The target was a bacterial phosphoheptose isomerase. The site examined was a mostly helical surface, formed by stretches near both ends of its chain together with a short piece of loop.

Target sequence: MDWDQFAEGHLDVAHEVLTRLRPEIEAVAAGMAACVRAGGKVLACGNGGSAADAQHFAAELVNRFQRERRPYAALALTTDSSVLTSIANDYDFEQVFSKQVEALGRAGDVLLAISTSGNAANVCRAVAAAKAAGLRTVALCGGTGGDLAPLCDQQLRITSSEVTARIQEGHLMILHALCGLIEEQLADD

Starting binder, a 63-residue minibinder: SFERILERLRELVEDVKEALDNDGDNGGSRKWVQVFLREVVRVLAPFLDDEQKARLYAVVENS

Here is the predicted structure of the unmutated complex.
């Protein structure tokens, strides 16, 4: 491990999140807070480390982040192995998130679609299903944003690094910022 | 290379302050940004001696 390269890459991503991305992070957080206030829910999906990020985000919303407050409606589509394996076995892996969006998503809900490359087919399919069902869609991605970013209503894209691990560090910073901003927006709730 | 990291952190803090000032921040965003700046230092801290840690934290706390 070159620790200097790690530190510089981490600082580059932190800089991007806290400066260039901050206004859009605030806009996304406002939309999610409005969704939750109106009785809607936030759905999240992703693969690998981004599946862990989706679960992390949902847990912070349902349980708490930094405030004692009521649970906020959120669900990661990455956790039910019976759902995931049955869809993958009976249909294909491309549909493991989109079929859950079809079943669980309601107009006015938000889908957070996480893909560092922006090219995960199952994530893109989930966005297509969400748009058809009237959900707001937010991409959390990197690089060019791939196929995912242009499909979504909003995007939060890390461009300061091409290293997947650094992009995911940026994603976690964004997710924590969203949790904090949502809690602030709903503080009178 | 510590001096380079310190310089990069100073640049981050100054750029963030400028961005907040230009947006007409109402104080809420400034609190959140300060929390995240402290967390950035915490990520770096395990690689540093006590004097280096103190210097990094000073950059964040003096902003």
């Amino acid at each position: 491990m070159d620790w200097d390269q790690f530190a510089e890459g981490h600082l580059d991503v932190a800089h991007e999140v806290l400066t260039r991305l901050r206004p859009e992070i605030e806009a996304v957080a406002a939309g999610m807070a409005a969704c939750v206030r109106a009785g809607g829910k936030v759905l999240a999906c992703g693969n690998g480390g981004s599946a862990a990020d989706a679960q992390h985000f949902a847990a912070e919303l349902v349980n708490r982040f930094q405030r004692e407050r009521r649970p906020y409606a959120a669900l990661a589509l990455t956790t039910d192995s019976s759902v995931l394996t049955s869809i993958a076995n009976d249909y294909d892996f491309e549909q493991v998130f989109s079929k859950q969006v079809e079943a669980l998503g309601r107009a006015g809900d938000v889908l957070l679609a996480i893909s560092t490359s922006g090219n995960a087919a199952n994530v893109c399919r989930a966005v297509a299903a969400a748009k058809a069902a009237g959900l707001r869609t937010v991409a959390l991605c990197g690089g060019t944003g791939g196929d995912l970013a242009p499909l979504c209503d909003q995007q939060l894209r890390i461009t300061s690094s091409e290293v997947t691990a650094r992009i995911q560090e940026g994603h976690l910073m964004i997710l924590h910022a969203l949790c904090g901003l949502i809690e602030e927006q709903l503080a009178d709730d | 290379s510590f001096e380079r990291i310190l310089e990069r952190l100073r640049e981050l803090v100054e750029d963030v302050k400028e961005a907040l000032d230009n947006d007409g921040d109402n104080g809420g965003s400034r609190k959140w940004v300060q929390v995240f700046l402290r967390e950035v230092v915490r990520v770096l801290a395990p690689f540093l001696d006590d004097e280096q840690k103190a210097r990094l934290y000073a950059v964040v706390e003096n902003s």

All structures and binding effects here were computed, not measured, and may be mistaken. Each variant was made from the best design so far, called the baseline, and compared with it. Substitutions always refer to the binder.

## Variant 1: V33A

V33A shortened a valine in the binder's second helix. The starting design had no reliable placement on the target, so Val33 had no assignable contacts. In this binder, V33A was predicted to reduce binding. The placement remained uncertain, and the substitution was dropped.

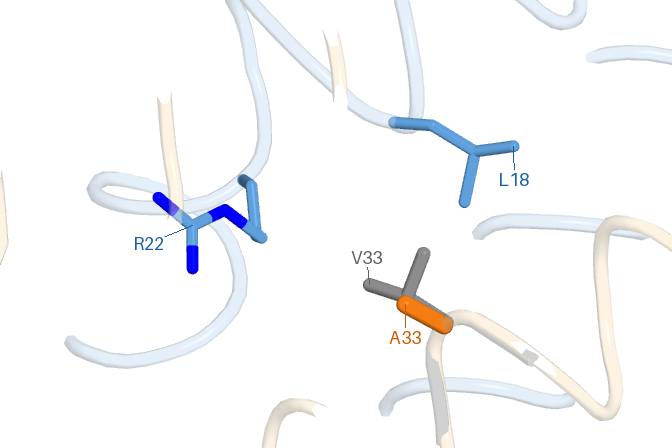
V33A near target Leu18 and Arg22, with the old side chain in gray, the new one in orange and target residues in blue. Here and below, any dashes link polar atoms that lie close in one sampled model; a bond that most other predictions lack is treated as absent in the text.

## Variant 2: V33S

Introducing the small, polar V33S at the same position decreased predicted affinity. No dependable pose emerged, and Val33 stayed. Both replacements removed hydrophobic surface, a possible shared cause.

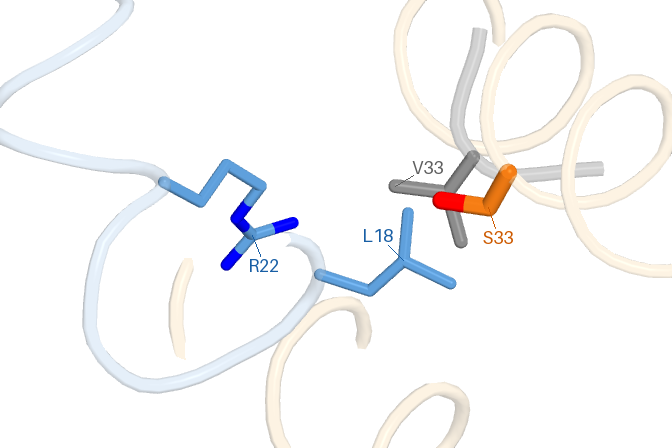
V33S near target Leu18 and Arg22.

## Variant 3: R8A, W32M, V35A

R8A removed a charge from the first helix, while W32M and V35A trimmed the second. None of the old residues had known partners. The combination seemed to hurt modelled binding and was discarded. With the pose still unresolved, no single cause could be identified.

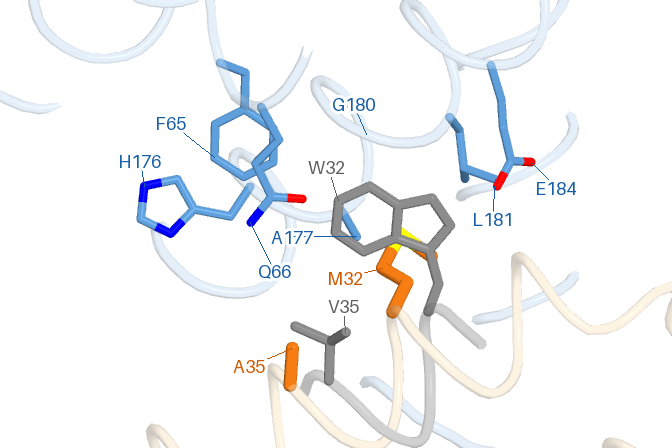
W32M and V35A near target Phe65, Gln66, His176, Ala177, Gly180, Leu181 and Glu184.

## Variant 4: D23P, W32Q, L44Y

D23P put proline in the first helix, and W32Q and L44Y made the second more polar, again at positions without defined contacts. Together they reduced predicted binding and were set aside. The pose stayed uncertain, though helix disruption or loss of the large tryptophan ring may have contributed.

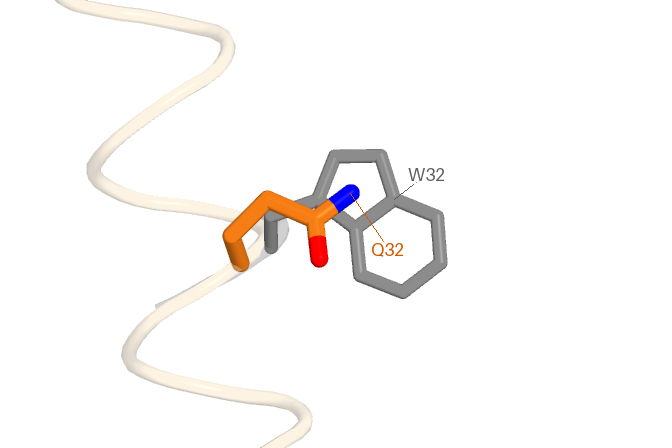
W32Q, with the old binder laid onto the new pose and no target residue near enough to draw.

## Variant 5: R4T, G28S

R4T and G28S replaced one residue in each helix, neither with an established partner. Introducing the pair increased predicted affinity, and it became the baseline. The binder now had a defined pose, with Thr4 grazing target Glu8 and Ser28 hydrogen-bonding to target Glu184. That bond may have helped position the second helix, although the two substitutions were not tested separately.

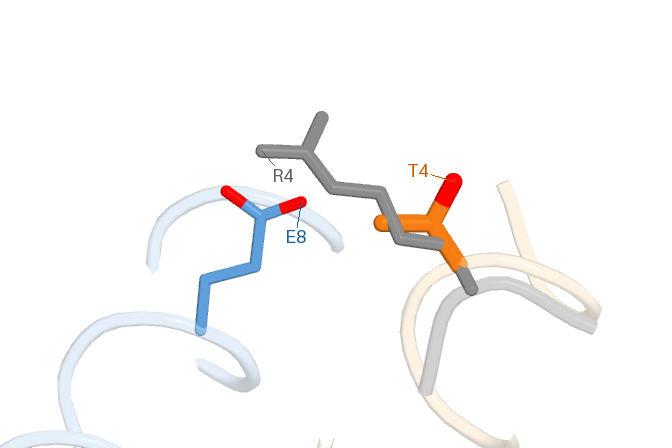
R4T beside target Glu8.

## Variant 6: K31R

K31R exchanged positive side chains in the second helix, where Lys31 had no consistent target contact. The substitution seemed to hurt computed binding, so lysine stayed. The pose became unreliable, for reasons the contacts did not reveal.

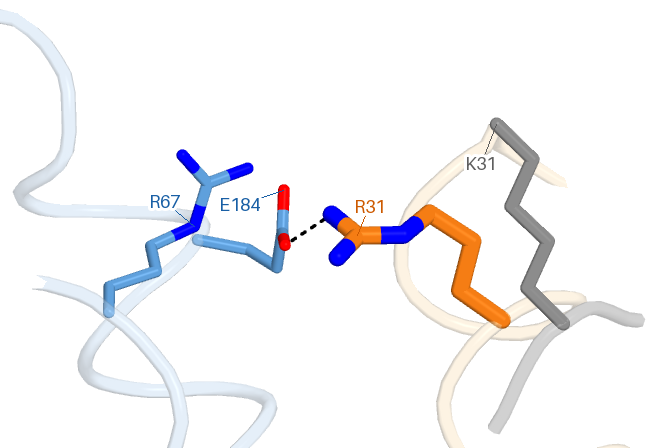
K31R near target Arg67 and Glu184.

## Variant 7: F36L

F36L replaced a second-helix ring that lay against target His176 and Ala177. In this binder, it greatly boosted predicted binding and was adopted. Leu36 packed against target Leu18 and Met173 instead, while binder Ile5 gained contact with target Trp3 and binder Val33 with target Leu18. A smaller aliphatic side chain probably let both helices settle more closely onto the hydrophobic surface.

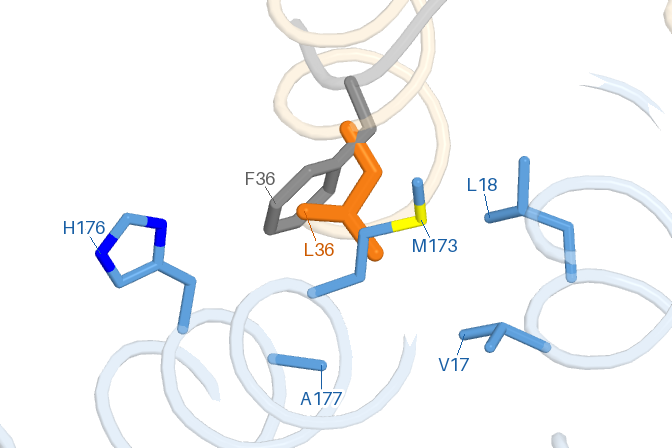
F36L among target Val17, Leu18, Met173, His176 and Ala177.

## Variant 8: F2M

F2M altered a first-helix residue that only brushed target Trp3. Introducing it sharply decreased predicted affinity, and it was rejected. The binder lost its defined pose. So slight a contact hardly explained this, though the ring may have supported the binder's own fold.

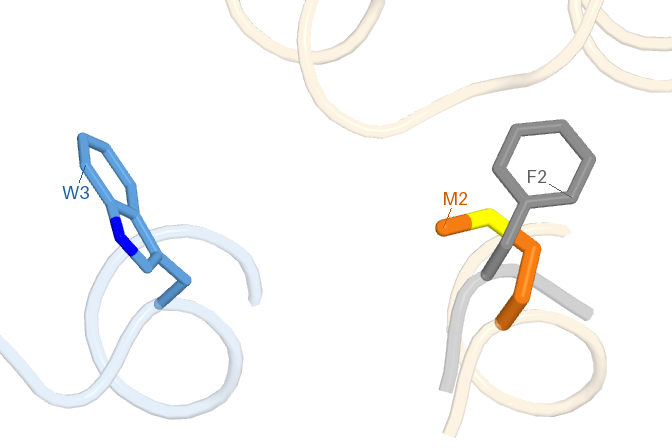
F2M beside target Trp3.

## Variant 9: L12F

L12F enlarged a first-helix residue nestled against target Ala14, His15 and Leu18. It seemed to hurt modelled binding badly, and leucine was retained. No reliable pose remained, suggesting that a rigid ring was too bulky for this spot.

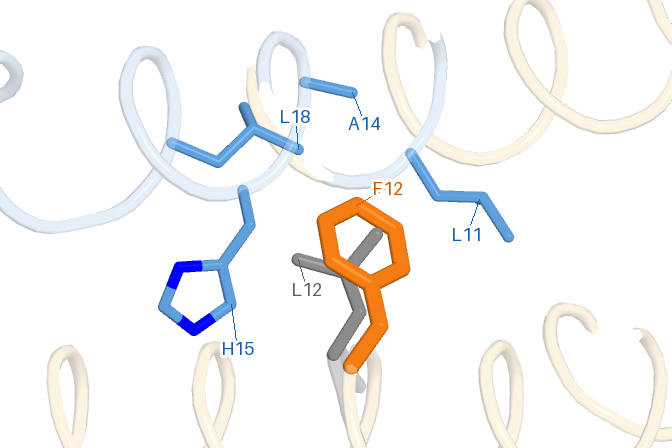
L12F near target Leu11, Ala14, His15 and Leu18.

## Variant 10: I5F, F47L

I5F enlarged a first-helix residue touching target Trp3, Ala7, Glu8 and Leu11, while F47L shrank a second-helix residue resting on the same Trp3. The pair greatly reduced predicted binding and was dropped. The placement became uncertain, perhaps through crowding at position 5, lost aromatic packing at 47, or both.

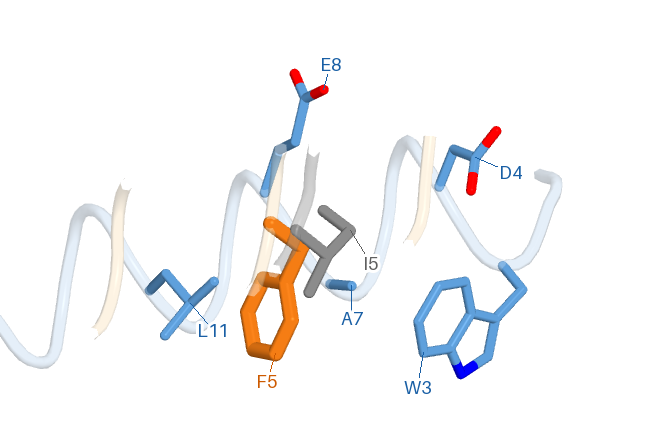
I5F near target Trp3, Asp4, Ala7, Glu8 and Leu11, with the variant laid onto the earlier design's pose.

## Variant 11: V16P

V16P changed a first-helix valine that packed against target Leu18. Introducing it strongly decreased predicted affinity, so valine stayed. Yet Pro16 touched target Leu18 and Thr19, and binder Leu44 gained contact with target Trp3. Proline lacks the amide hydrogen needed for helical hydrogen bonding, and the resulting strain likely outweighed the added contacts.

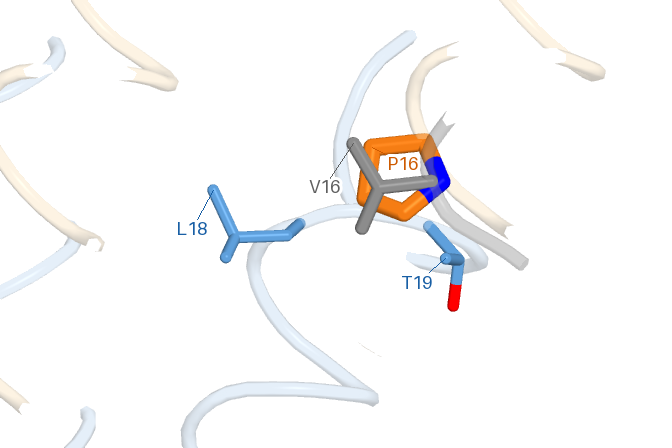
V16P beside target Leu18 and Thr19.

## Variant 12: A19D

A19D added a negative charge to the first helix, where the backbone of Ala19 hydrogen-bonded to target Arg22. It seemed to help predicted binding and entered the baseline. Asp19 formed a salt bridge with Arg22 and touched target Thr19. Binder Trp32 and Val35 gained contacts with target Ile25 and Gln66, respectively, while binder Ile5 lost target Leu11. Pairing with the arginine's charge was the likeliest benefit.

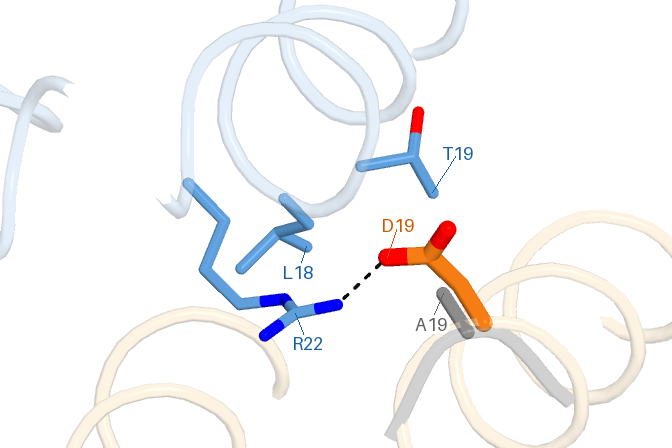
A19D near target Leu18, Thr19 and Arg22.

## Variant 13: L12F, L20R, L36I

L12F, L20R and L36I changed three leucines. Leu12 had touched target Ala14 and His15, Leu20 target Arg22, and Leu36 target Leu18 and Met173. This set greatly reduced predicted binding and was discarded. The pose was no longer dependable. L12F had done similar damage alone, making it the main suspect, though binder Arg20 might also have repelled target Arg22.

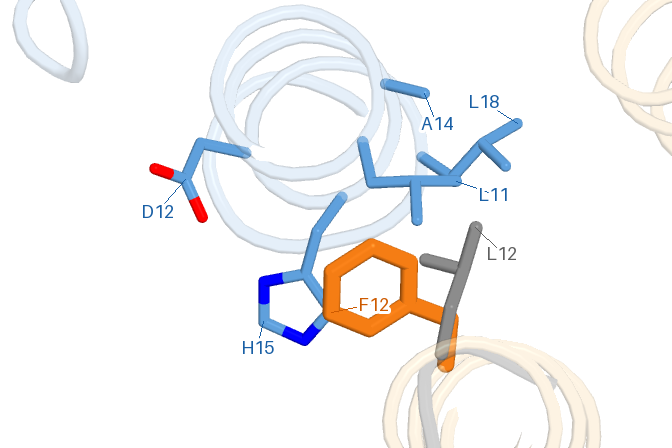
L12F near target Leu11, Asp12, Ala14, His15 and Leu18.

## Variant 14: R8K, K31R, V35M

R8K and K31R swapped basic residues that by now formed salt bridges with target Asp12 and Glu184, respectively. V35M lengthened a residue touching target Gln66. Introducing all three increased predicted affinity, giving a new baseline.

Both bridges persisted. Lys8 also packed against target Glu8 and Leu11, and Met35 reached target Phe65 and His176. Binder Trp32 gained contact with target Glu26, while binder Asp19 lost target Thr19. Extra packing plausibly helped, but no substitution could be credited alone. K31R had been unfavorable earlier, so its effect may have depended on its surroundings.

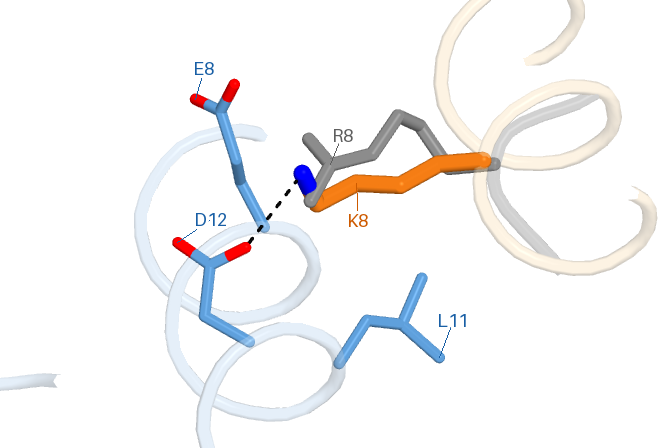
R8K near target Glu8, Leu11 and Asp12.

## Variant 15: T4R

T4R restored the original arginine where Thr4 had no lasting target contact. It seemed not to matter for modelled binding, and threonine stayed. Arg4 did form a salt bridge with target Glu8, but such a pair may gain little if exposed to water. This hinted that G28S mattered more in variant 5, although the background had since changed.

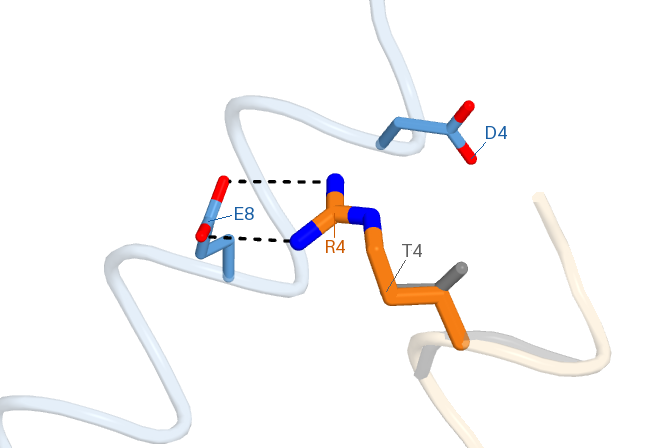
T4R near target Asp4 and Glu8.

## Variant 16: E11Q, L36I, V43T

E11Q neutralized a first-helix residue with no regular target partner. In the second helix, L36I reshaped the side chain against target Leu18 and Met173, and V43T added a hydroxyl against target Phe6 and His10. The trio boosted predicted binding and became the baseline.

All three positions kept the same contacts or lack of them, leaving the gain unexplained. Reduced repulsion from the acidic target surface was one possibility. The result also suggested that L36I had not driven the loss in variant 13.

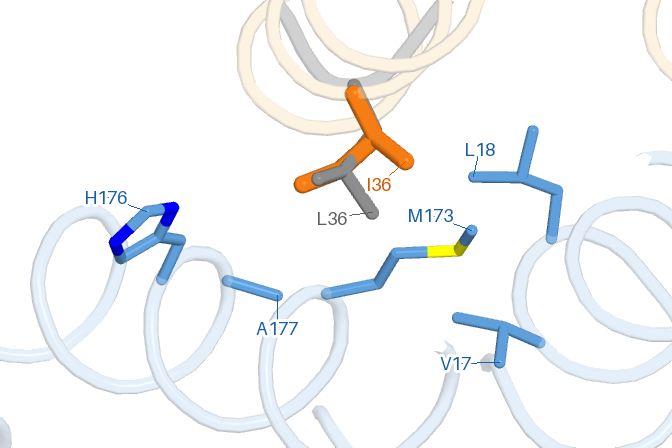
L36I among target Val17, Leu18, Met173, His176 and Ala177.

## Variant 17: L20Y, R31Y, L48I

L20Y replaced a residue packed against target Arg22, R31Y replaced the salt-bridge partner of target Glu184, and L48I altered a loop residue touching target Trp3. Introducing them decreased predicted affinity, and they were not kept.

Tyr20 found no stable partner and Tyr31 only skimmed target Gln66, while Ile48 still met Trp3, as did binder Phe2. Binder Ser28 lost its bond to Glu184, and binder Trp32 its packing on target Glu26. Giving up both links to Glu184 was a likely cost.

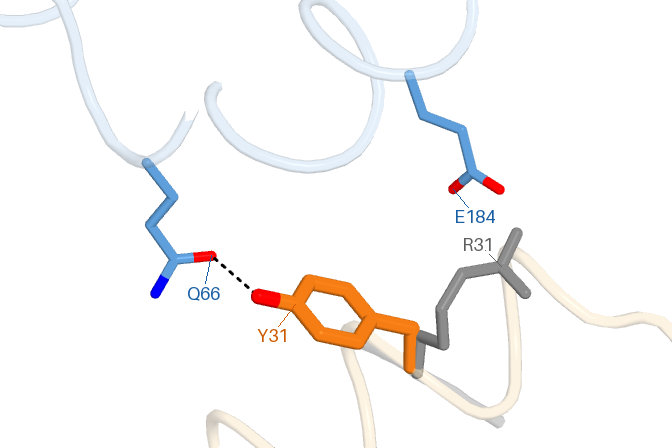
R31Y near target Gln66 and Glu184.

## Variant 18: L20I, L44M

L20I altered the residue against target Arg22. L44M changed a second-helix leucine that packed against target Phe6, Ala7, His10 and Leu11, with a backbone hydrogen bond to target Trp3. The pair seemed not to matter for predicted binding, so the baseline stood.

Ile20 still touched Arg22, while Met44 lost only Phe6 and His10. Binder Phe2 gained packing on Trp3, and binder Asp19 gained contact with target Thr19 and a backbone bond to Arg22. Gains and losses may have cancelled.

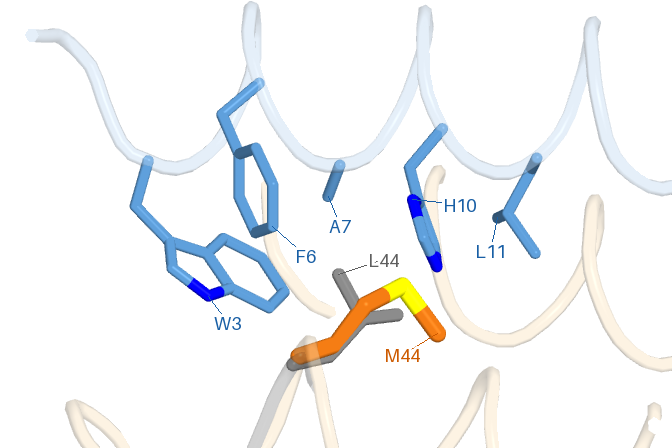
L44M near target Trp3, Phe6, Ala7, His10 and Leu11.

## The resulting design

Variant 16 was the best overall, with a confidently modelled interface and far better predicted binding than the start. It carried R4T, R8K, E11Q, A19D, G28S, K31R, V35M, F36I and V43T.

Final sequence: SFETILEKLRQLVEDVKEDLDNDGDNGSSRRWVQMILREVVRTLAPFLDDEQKARLYAVVENS

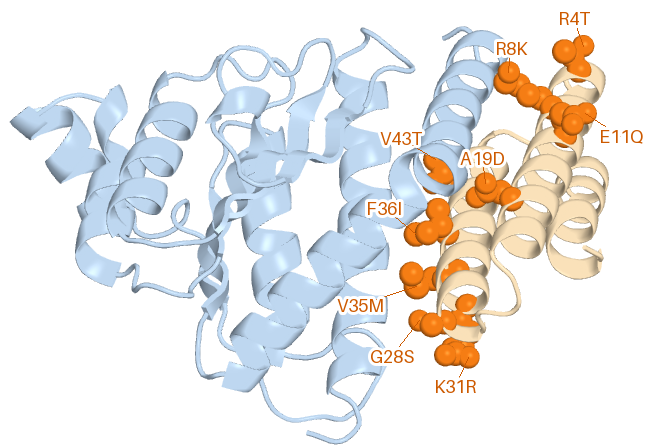
The final complex, with the target in pale blue, the binder in pale orange and side chains that differ from the start as orange spheres.

The predictions favored two helices laying hydrophobic side chains along the site. Binder Ile5, Phe47 and Leu48 gathered around target Trp3, with Leu44 covering the neighboring helix surface. Binder Val16, Val33, Ile36 and Leu37 converged on target Leu18, and Leu12 sat against target Ala14 and His15. The large binder Trp32 spanned target Leu18, Arg22, Ile25, Glu26, Ala177 and Leu181, while Met35 reached target Phe65 and His176.

Around this core, the models favored complementary polar groups: binder Asp19 and Asp23 for target Arg22, a basic residue at 8 for target Asp12, and Ser28 with a basic residue at 31 for target Glu184. Positions 12 and 36 preferred medium aliphatic side chains, whereas position 4 accepted threonine or arginine. The predictions argued against phenylalanine at 12 or 36, proline at 16, shrinking Val33, exchanging Phe2 for methionine and, less certainly, giving up the bonds to target Glu184.